# Fitting a nanobody to the Trp repressor

A surface that mixes greasy side chains with exposed backbone poses two chemical problems: a binder must cover the nonpolar atoms, and it must replace the hydrogen bonds that polar groups give up when they leave water. This site on the Trp repressor from Gammaproteobacteria posed both, with leucines and alanines on helices beside amide side chains and glycine-containing loops.

Target sequence: MKRRSLEPLQPRAQAEEGLCRALLAMRDVGEMRAFLRDLCTPAEVEALVDRWSVVPHLLAGTPYREIHDLTAVSITTVGRVARYLNQGNGGYLAAAARAQQSRKPRRAADASIEPGLSCRAADAKAKPDKPRRAAQVRA

Starting nanobody: EVQLVESGGGLVQPGGSLTLSCAASGFTFSDYNMAWYRQAPGKKRELVAFINARGHTYYMDSVKGRFTISRDNAKNSVYLQMNSLRAEDTAVYYCAAEIESEEEPSWGQGTLVTVSS

Computed backbone of the complex, before any changes:
Amino acid sequence: MKRRSLEPLQPRAQAEEGLCRALLAMRDVGEMRAFLRDLCTPAEVEALVDRWSVVPHLLAGTPYREIHDLTAVSITTVGRVARYLNQGNGGYLAAAARAQQSRKPRRAADASIEPGLSCRAADAKAKPDKPRRAAQVRA
Amino acid sequence: EVQLVESGGGLVQPGGSLTLSCAASGFTFSDYNMAWYRQAPGKKRELVAFINARGHTYYMDSVKGRFTISRDNAKNSVYLQMNSLRAEDTAVYYCAAEIESEEEPSWGQGTLVTVSS
Repeated sequence: MKRRSLEPLQPRAQAEEGLCRALLAMRDVGEMRAFLRDLCTPAEVEALVDRWSVVPHLLAGTPYREIHDLTAVSITTVGRVARYLNQGNGGYLAAAARAQQSRKPRRAADASIEPGLSCRAADAKAKPDKPRRAAQVRA
Repeated sequence: EVQLVESGGGLVQPGGSLTLSCAASGFTFSDYNMAWYRQAPGKKRELVAFINARGHTYYMDSVKGRFTISRDNAKNSVYLQMNSLRAEDTAVYYCAAEIESEEEPSWGQGTLVTVSS
């Protein structure tokens, strides 16, 4: 079903590549933020932030309910991000690897430090209890 | 029922190598991501390596270039090749599968890796 009354001259793949090149041209967070805010509505930016904020928690093995509590992102959205981590194109994984490299090394011996988005506003230290031991199941 | 059984842990000298294996059952293995996590004494569990259903991989910085995650969908198995081991790699290593759930990933029982001279 068509969504526009006119088809663009440039193939969709070339147009998509052009956008990717523009994103790569941003030199720092300030330029990237400005570009995203021009490109997207506020709601679109919020949706992108929500999806990205979930990725480090999913990689850390955090339960969906706890991710919701930490990020305020809906369980439905958490599940969608998890599906794209699993069945997607590897983009989240590539971005997570780069974000990991740009962070300062944490004290590796310090058990109290949490990676990823946990270091935003210090409102909560809502530490979930775990751990889980699937292999120790005594069925 | 999901079962994940790790093997291959042991005592190794710094600079040595080990291969961890994880045999999975109770789910359609090829549909889901698999990961290795580790937990050293007094530390929080951390992701070591991750491989999604399409084979894309991710590694924590301290193991990148030394560790390799792989999967064999025909054998329902995931592996972690660990080279150039260091004392700080000493931990219990857990195999994990992220099956759609509102709970944690499914975890194995763990296999101990000790790197000591």

Every structure and binding effect described here was predicted by computation, and none was measured. Numbering runs sequentially along each chain and does not follow an antibody scheme. A script chose the mutations, making each in the best nanobody so far, called the working design, against which the result was judged. The nanobody's three binding loops are CDR1, CDR2 and CDR3.

## Design 1: aspartate 31 to isoleucine and alanine 53 to phenylalanine

The predicted verdict on changing aspartate 31 to isoleucine and alanine 53 to phenylalanine was greatly reduced binding. In CDR1, the backbone of Asp31 had hydrogen-bonded to the target's Asn86 and Gln87. In CDR2, Ala53 had rested against that same asparagine and bonded to it through its backbone.

The mutant could not be placed reliably on the target, so there were no new contacts to read. A phenyl ring may have crowded this close, polar junction, but neither mutation was tested alone. Both were discarded.

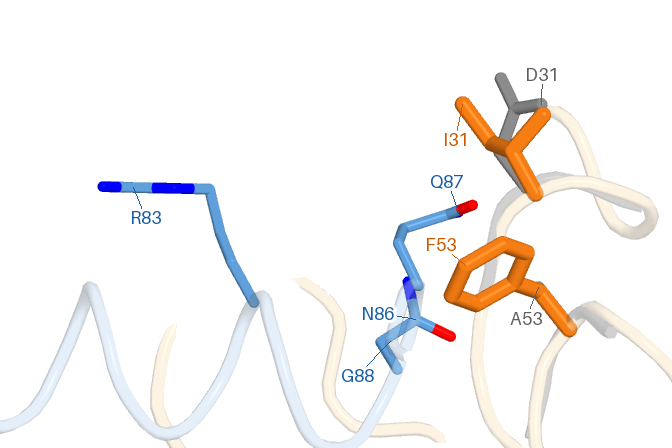
Aspartate 31 to isoleucine and alanine 53 to phenylalanine, overlaid on the earlier pose, with old side chains gray, new ones orange and target Arg83, Asn86, Gln87 and Gly88 blue. Each close-up shows one of several predicted models, with close polar atoms joined by dashes; only those that persist from model to model count as bonds in the text.

## Design 2: asparagine 33 to aspartate

As I read the prediction, asparagine 33 to aspartate was a large loss for binding. Asn33, in CDR1, had lain against the target's Asn86 and made a backbone hydrogen bond to it, whereas the mutant had no dependable pose. Aspartate is nearly the same shape as asparagine, so the likely trouble was its negative charge, which is costly to remove from water. Asn33 stayed.

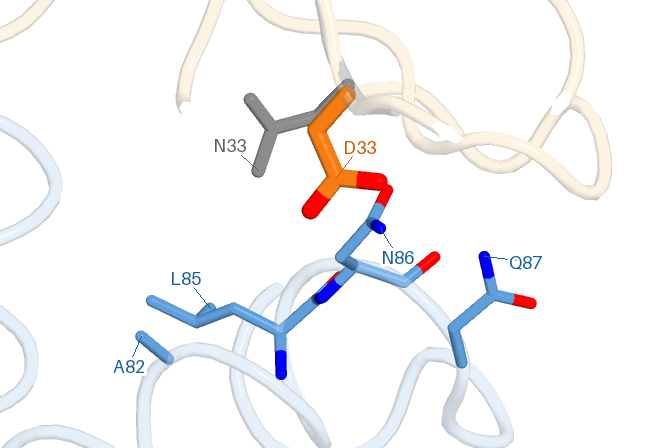
Asparagine 33 to aspartate, overlaid on the earlier pose beside target Ala82, Leu85, Asn86 and Gln87.

## Design 3: tyrosine 59 to threonine and proline 105 to glutamine

Incorporating tyrosine 59 to threonine and proline 105 to glutamine was predicted to reduce affinity sharply. The backbone of Tyr59, in CDR2, had bonded to the target's Gln100, while Pro105, in CDR3, had sat against the target's Gly61.

No trustworthy complex emerged. Losing proline's rigid ring could have loosened CDR3, or threonine could have disturbed CDR2, and the pairing left the cause open. Neither was kept.

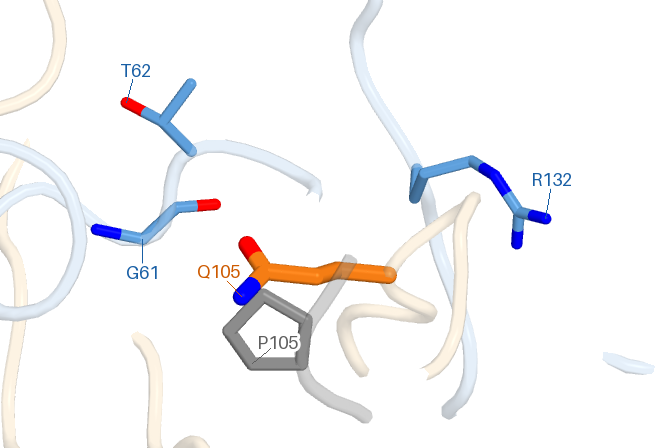
Proline 105 to glutamine, overlaid on the earlier pose near target Gly61, Thr62 and Arg132.

## Design 4: tyrosine 32 to leucine and asparagine 52 to tryptophan

For tyrosine 32 to leucine with asparagine 52 to tryptophan, the computed verdict was much weaker binding. Tyr32, in CDR1, had only grazed the target's Asn86. Asn52, in CDR2, had pressed against that residue and hydrogen-bonded to the backbone of the target's Leu85.

The mutant's placement was uncertain. Replacing a small, bonded amide with a bulky indole seemed the likelier culprit, although leucine could have contributed. Both were dropped.

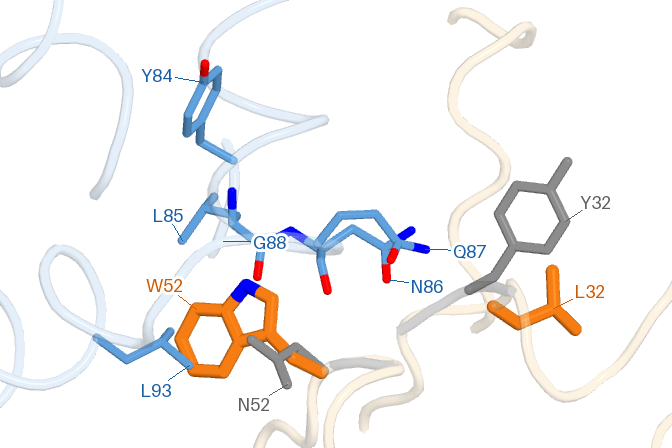
Tyrosine 32 to leucine and asparagine 52 to tryptophan, overlaid on the earlier pose near target Leu85, Asn86, Gln87 and Leu93.

## Design 5: histidine 56 to glutamate

To my eye, histidine 56 to glutamate was a heavy loss for predicted binding. His56, in CDR2, had covered the target's Asn89 and Gly90 and bonded to the backbone of that asparagine. Glutamate gave no convincing pose, perhaps because a carboxylate offers neither a flat ring nor a hydrogen to donate to a backbone carbonyl. Histidine was retained.

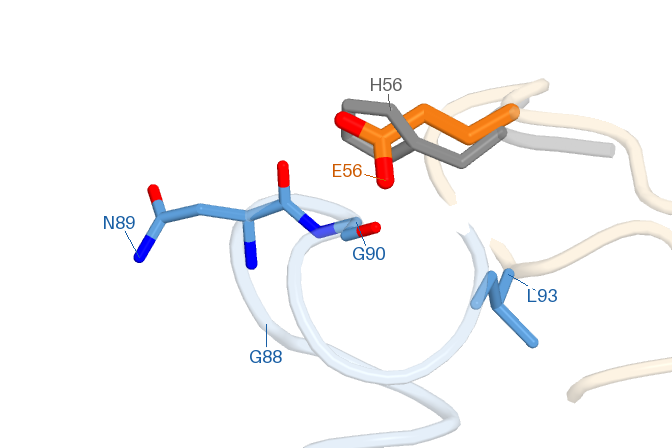
Histidine 56 to glutamate, overlaid on the earlier pose beside target Gly88, Asn89, Gly90 and Leu93.

## Design 6: alanine 53 to serine

Changing alanine 53 to serine was predicted to boost affinity. Serine preserved this CDR2 position's backbone-to-backbone hydrogen bond with the target's Asn86. Alanine's packing and its bond to the asparagine side chain dropped away, but the new hydroxyl bonded to that residue's backbone.

A small polar group plausibly suited this tight spot, although the pose also shifted, so the new bond may not have been the whole explanation. This became the working design.

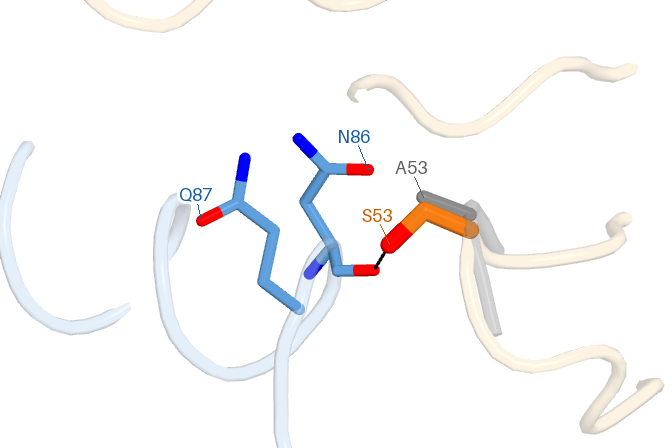
Alanine 53 to serine beside target Asn86 and Gln87.

## Design 7: phenylalanine 50 to valine

The modelled verdict on phenylalanine 50 to valine was severely reduced binding. The ring of Phe50, in CDR2, had spanned the target's Leu59 and Leu93, and without it no reliable complex was found. Valine is also hydrophobic but was probably too short to cover both leucines: matching a patch's chemistry helps little without the reach. Phe50 stayed.

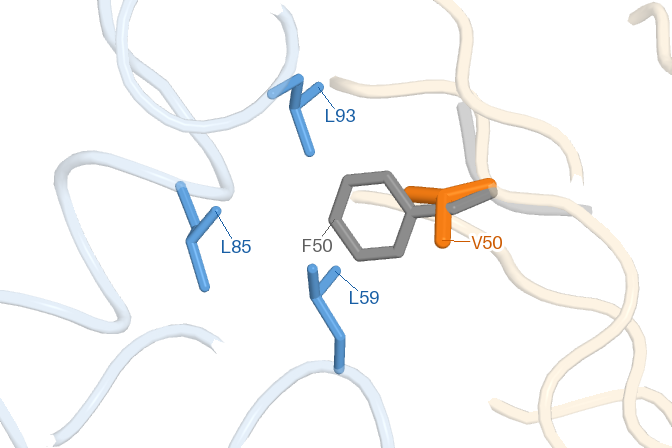
Phenylalanine 50 to valine, overlaid on the earlier pose near target Leu59, Leu85 and Leu93.

## Design 8: arginine 54 to glutamate

I read arginine 54 to glutamate as a major loss for computed binding. Arg54, in CDR2, had lain along the target's Gln87 and hydrogen-bonded to its Gly88 backbone and Asn89 side chain. The mutant could not be positioned with confidence. Arginine had made no salt bridge here, so the charge reversal may have mattered through lost hydrogen-bond donors and shorter reach. It was rejected.

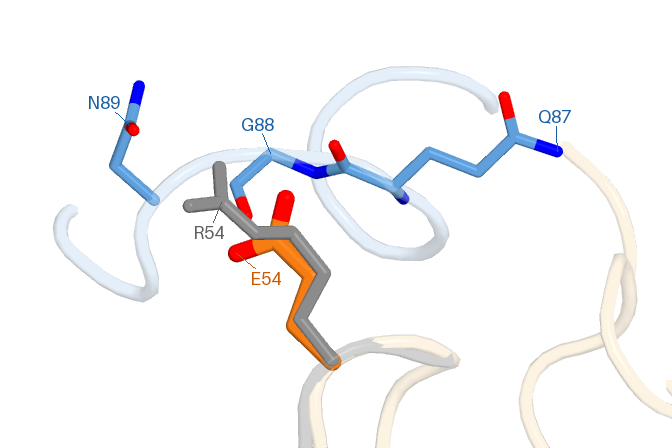
Arginine 54 to glutamate, overlaid on the earlier pose beside target Gln87, Gly88 and Asn89.

## Design 9: glutamate 98 to tryptophan

Mutating glutamate 98 to tryptophan raised the predicted affinity. Glu98, in CDR3, had scarcely reached the target's Leu58, whereas tryptophan settled against the target's Leu58, Gly61 and Tyr64. The broad indole apparently covered a surface that the charged side chain had left unused.

The pose shifted, and the binder's Asp31 lost its backbone bond to the target's Gln87. Even so, Trp98 joined Ser53 in the working design.

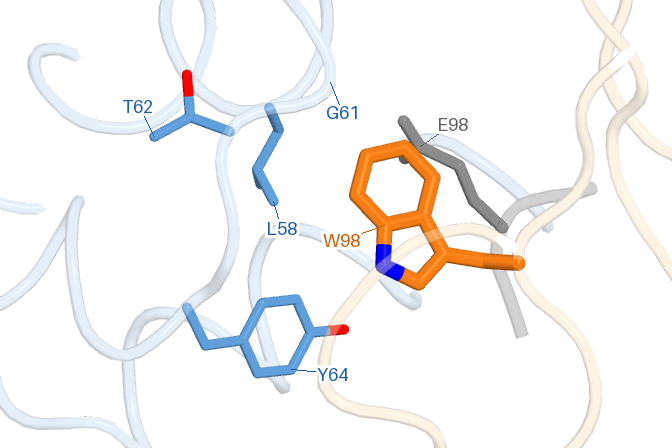
Glutamate 98 to tryptophan among target Leu58, Gly61, Thr62 and Tyr64.

## Design 10: tryptophan 98 to valine

The verdict on tryptophan 98 to valine was reduced predicted binding. The ring's contacts with the target's Leu58, Gly61 and Tyr64 vanished, and valine made no lasting contact of its own. The binder's Glu100 gained a backbone bond to the target's Tyr64 and contact with its Ala82 and Arg83, without making up the difference.

Taken with glutamate, valine suggested that this position needed size as well as nonpolar character. Trp98 remained.

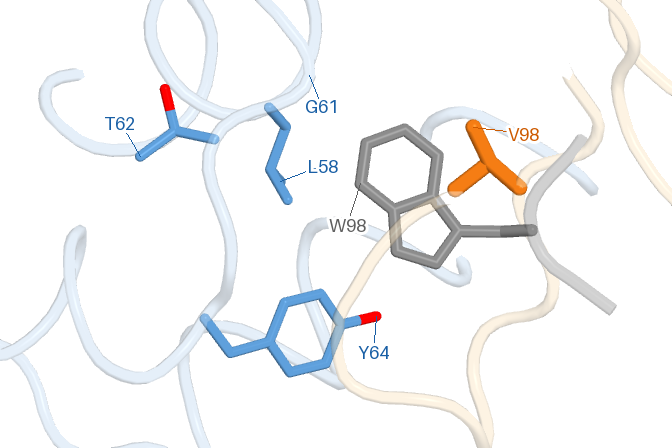
Tryptophan 98 to valine among target Leu58, Gly61, Thr62 and Tyr64.

## Design 11: serine 53 to leucine

The way I saw it, serine 53 to leucine was a loss for modelled binding. Leucine kept the backbone-to-backbone bond with the target's Asn86 and leaned on its Gln87. However, serine's other hydrogen bonds to Asn86 disappeared, as did one from the binder's Asn52 to that residue's backbone. The binder's Glu100 gained the same contacts as in design 10.

Added nonpolar bulk seemed a poor exchange for this polar network, and Ser53 was kept.

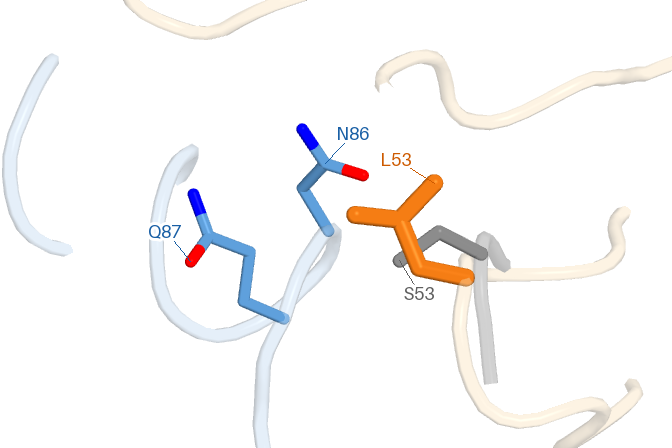
Serine 53 to leucine beside target Asn86 and Gln87.

## Design 12: tyrosine 58 to isoleucine

Incorporating tyrosine 58 to isoleucine lowered the computed affinity. Tyr58, in CDR2, had covered the target's Leu59, Ala96 and Ala97 while hydrogen-bonding to its Gln100. Isoleucine kept that packing and added the target's Leu93, but could not make the bond. The binder's Asp61 also lost its backbone bond and packing with Gln100.

Elsewhere, the binder's Asp31 regained its bond to target Gln87, and Trp98 reached target Thr62. The losses around Gln100 probably outweighed these gains, and tyrosine stayed.

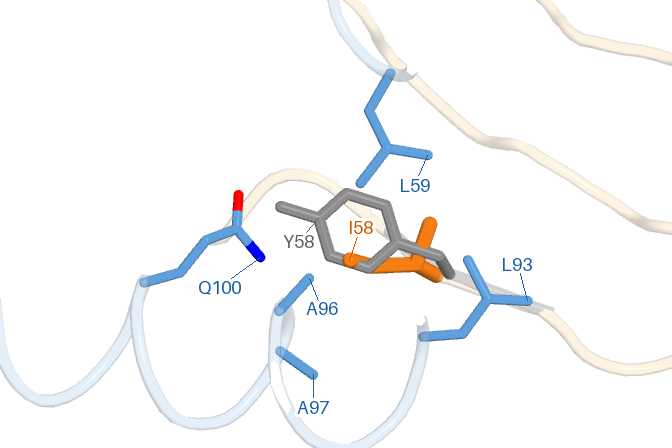
Tyrosine 58 to isoleucine near target Leu59, Leu93, Ala96, Ala97 and Gln100.

## Design 13: arginine 54 to tyrosine

On arginine 54 to tyrosine, the predicted verdict was far weaker binding. In the working design at this point, Arg54 simply rested against the target's Gln87, yet tyrosine left no credible pose. That modest contact did not explain so large an effect. Since glutamate had also fared badly, arginine's positive charge or long, flexible reach may have mattered. Arg54 was retained.

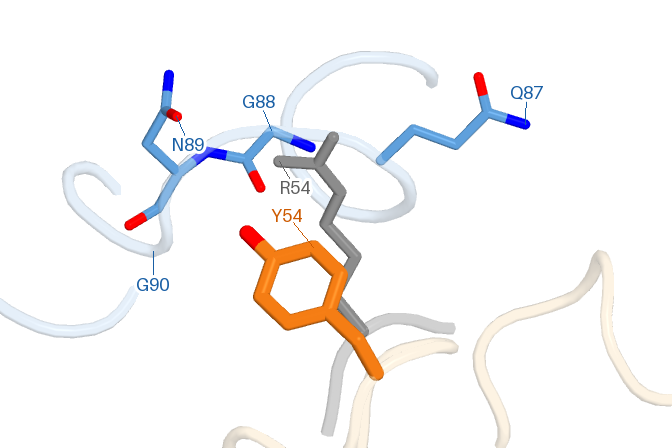
Arginine 54 to tyrosine, overlaid on the earlier pose beside target Gln87, Gly88, Asn89 and Gly90.

## Design 14: asparagine 33 to tryptophan and isoleucine 99 to asparagine

In my reading, asparagine 33 to tryptophan with isoleucine 99 to asparagine was a gain for predicted binding. Trp33 preserved the packing and backbone bond with the target's Asn86 and extended to its Ala82. In CDR3, Ile99 had made no consistent contact, and Asn99 only brushed the target's Tyr64 and Asn86.

The binder's Trp98 also reached target Pro63, while its Glu100 gained a backbone bond to target Tyr64 and contact with Ala82. A larger neutral surface at position 33 or a resettled CDR3 could have helped, so the credit belonged to the pair. Both entered the working design.

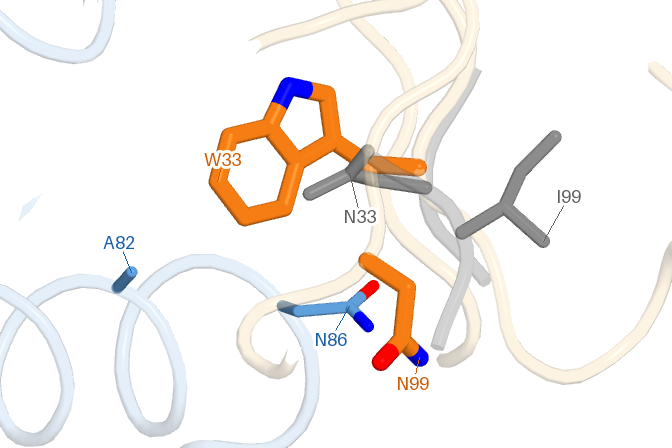
Asparagine 33 to tryptophan and isoleucine 99 to asparagine near target Ala82 and Asn86.

## Design 15: tyrosine 32 to arginine

Changing tyrosine 32 to arginine was predicted to leave affinity about the same. Both side chains merely skimmed the target's Asn86, which probably explained why this CDR1 position tolerated such different chemistry. The binder's Asp61 lost contact with the target's Lys104 at no evident cost. The mutation was not carried forward.

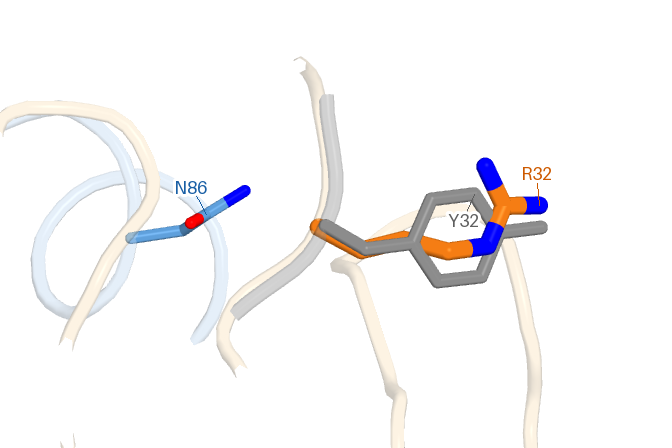
Tyrosine 32 to arginine beside target Asn86, with the old binder overlaid on the new pose.

## What this target wants from a binder

Design 14 was the best overall, carrying Trp33, Ser53, Trp98 and Asn99. Its predicted binding was far better than that of the starting nanobody, and its interface was modelled with confidence.

Final nanobody: EVQLVESGGGLVQPGGSLTLSCAASGFTFSDYWMAWYRQAPGKKRELVAFINSRGHTYYMDSVKGRFTISRDNAKNSVYLQMNSLRAEDTAVYYCAAWNESEEEPSWGQGTLVTVSS

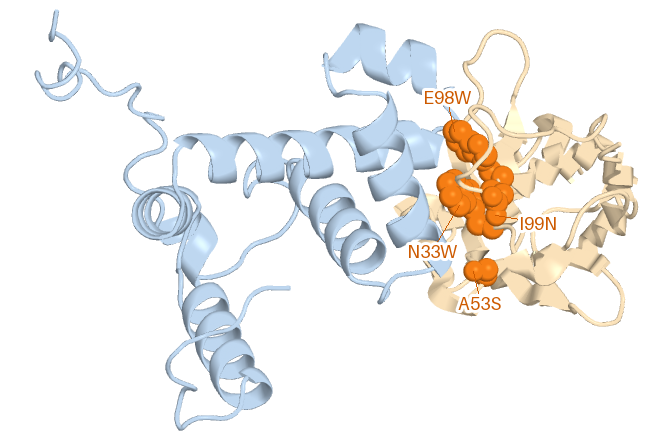
The whole final complex, with the target pale blue, the binder pale orange and the side chains that differ from the start as orange spheres.

The predictions favored aromatic side chains over the target's nonpolar patches: Phe50 across target Leu59 and Leu93, Trp98 over target Leu58 and the neighboring loop, and Tyr58 covering a helix while bonding to target Gln100. Smaller aliphatic replacements fared worse at all three. Trp33 was favored too, though tested only alongside Asn99.

Along the target's stretch from Leu85 to Gly90, the predictions favored polar side chains able to bond to exposed backbone: a small serine at 53, arginine at 54, histidine at 56 and probably asparagine at 52. The binder's Tyr37, Leu47, Asp61 and CDR3 glutamates 100, 103 and 104 also made contacts, but their preferences went untested.

The computed results argued against negative charge at binder positions 33, 54 and 56, tyrosine at 54, and nonpolar bulk at 53. Overall, they favored broad rings where there was surface to cover and well-fitted hydrogen-bond donors where the target's backbone lay exposed.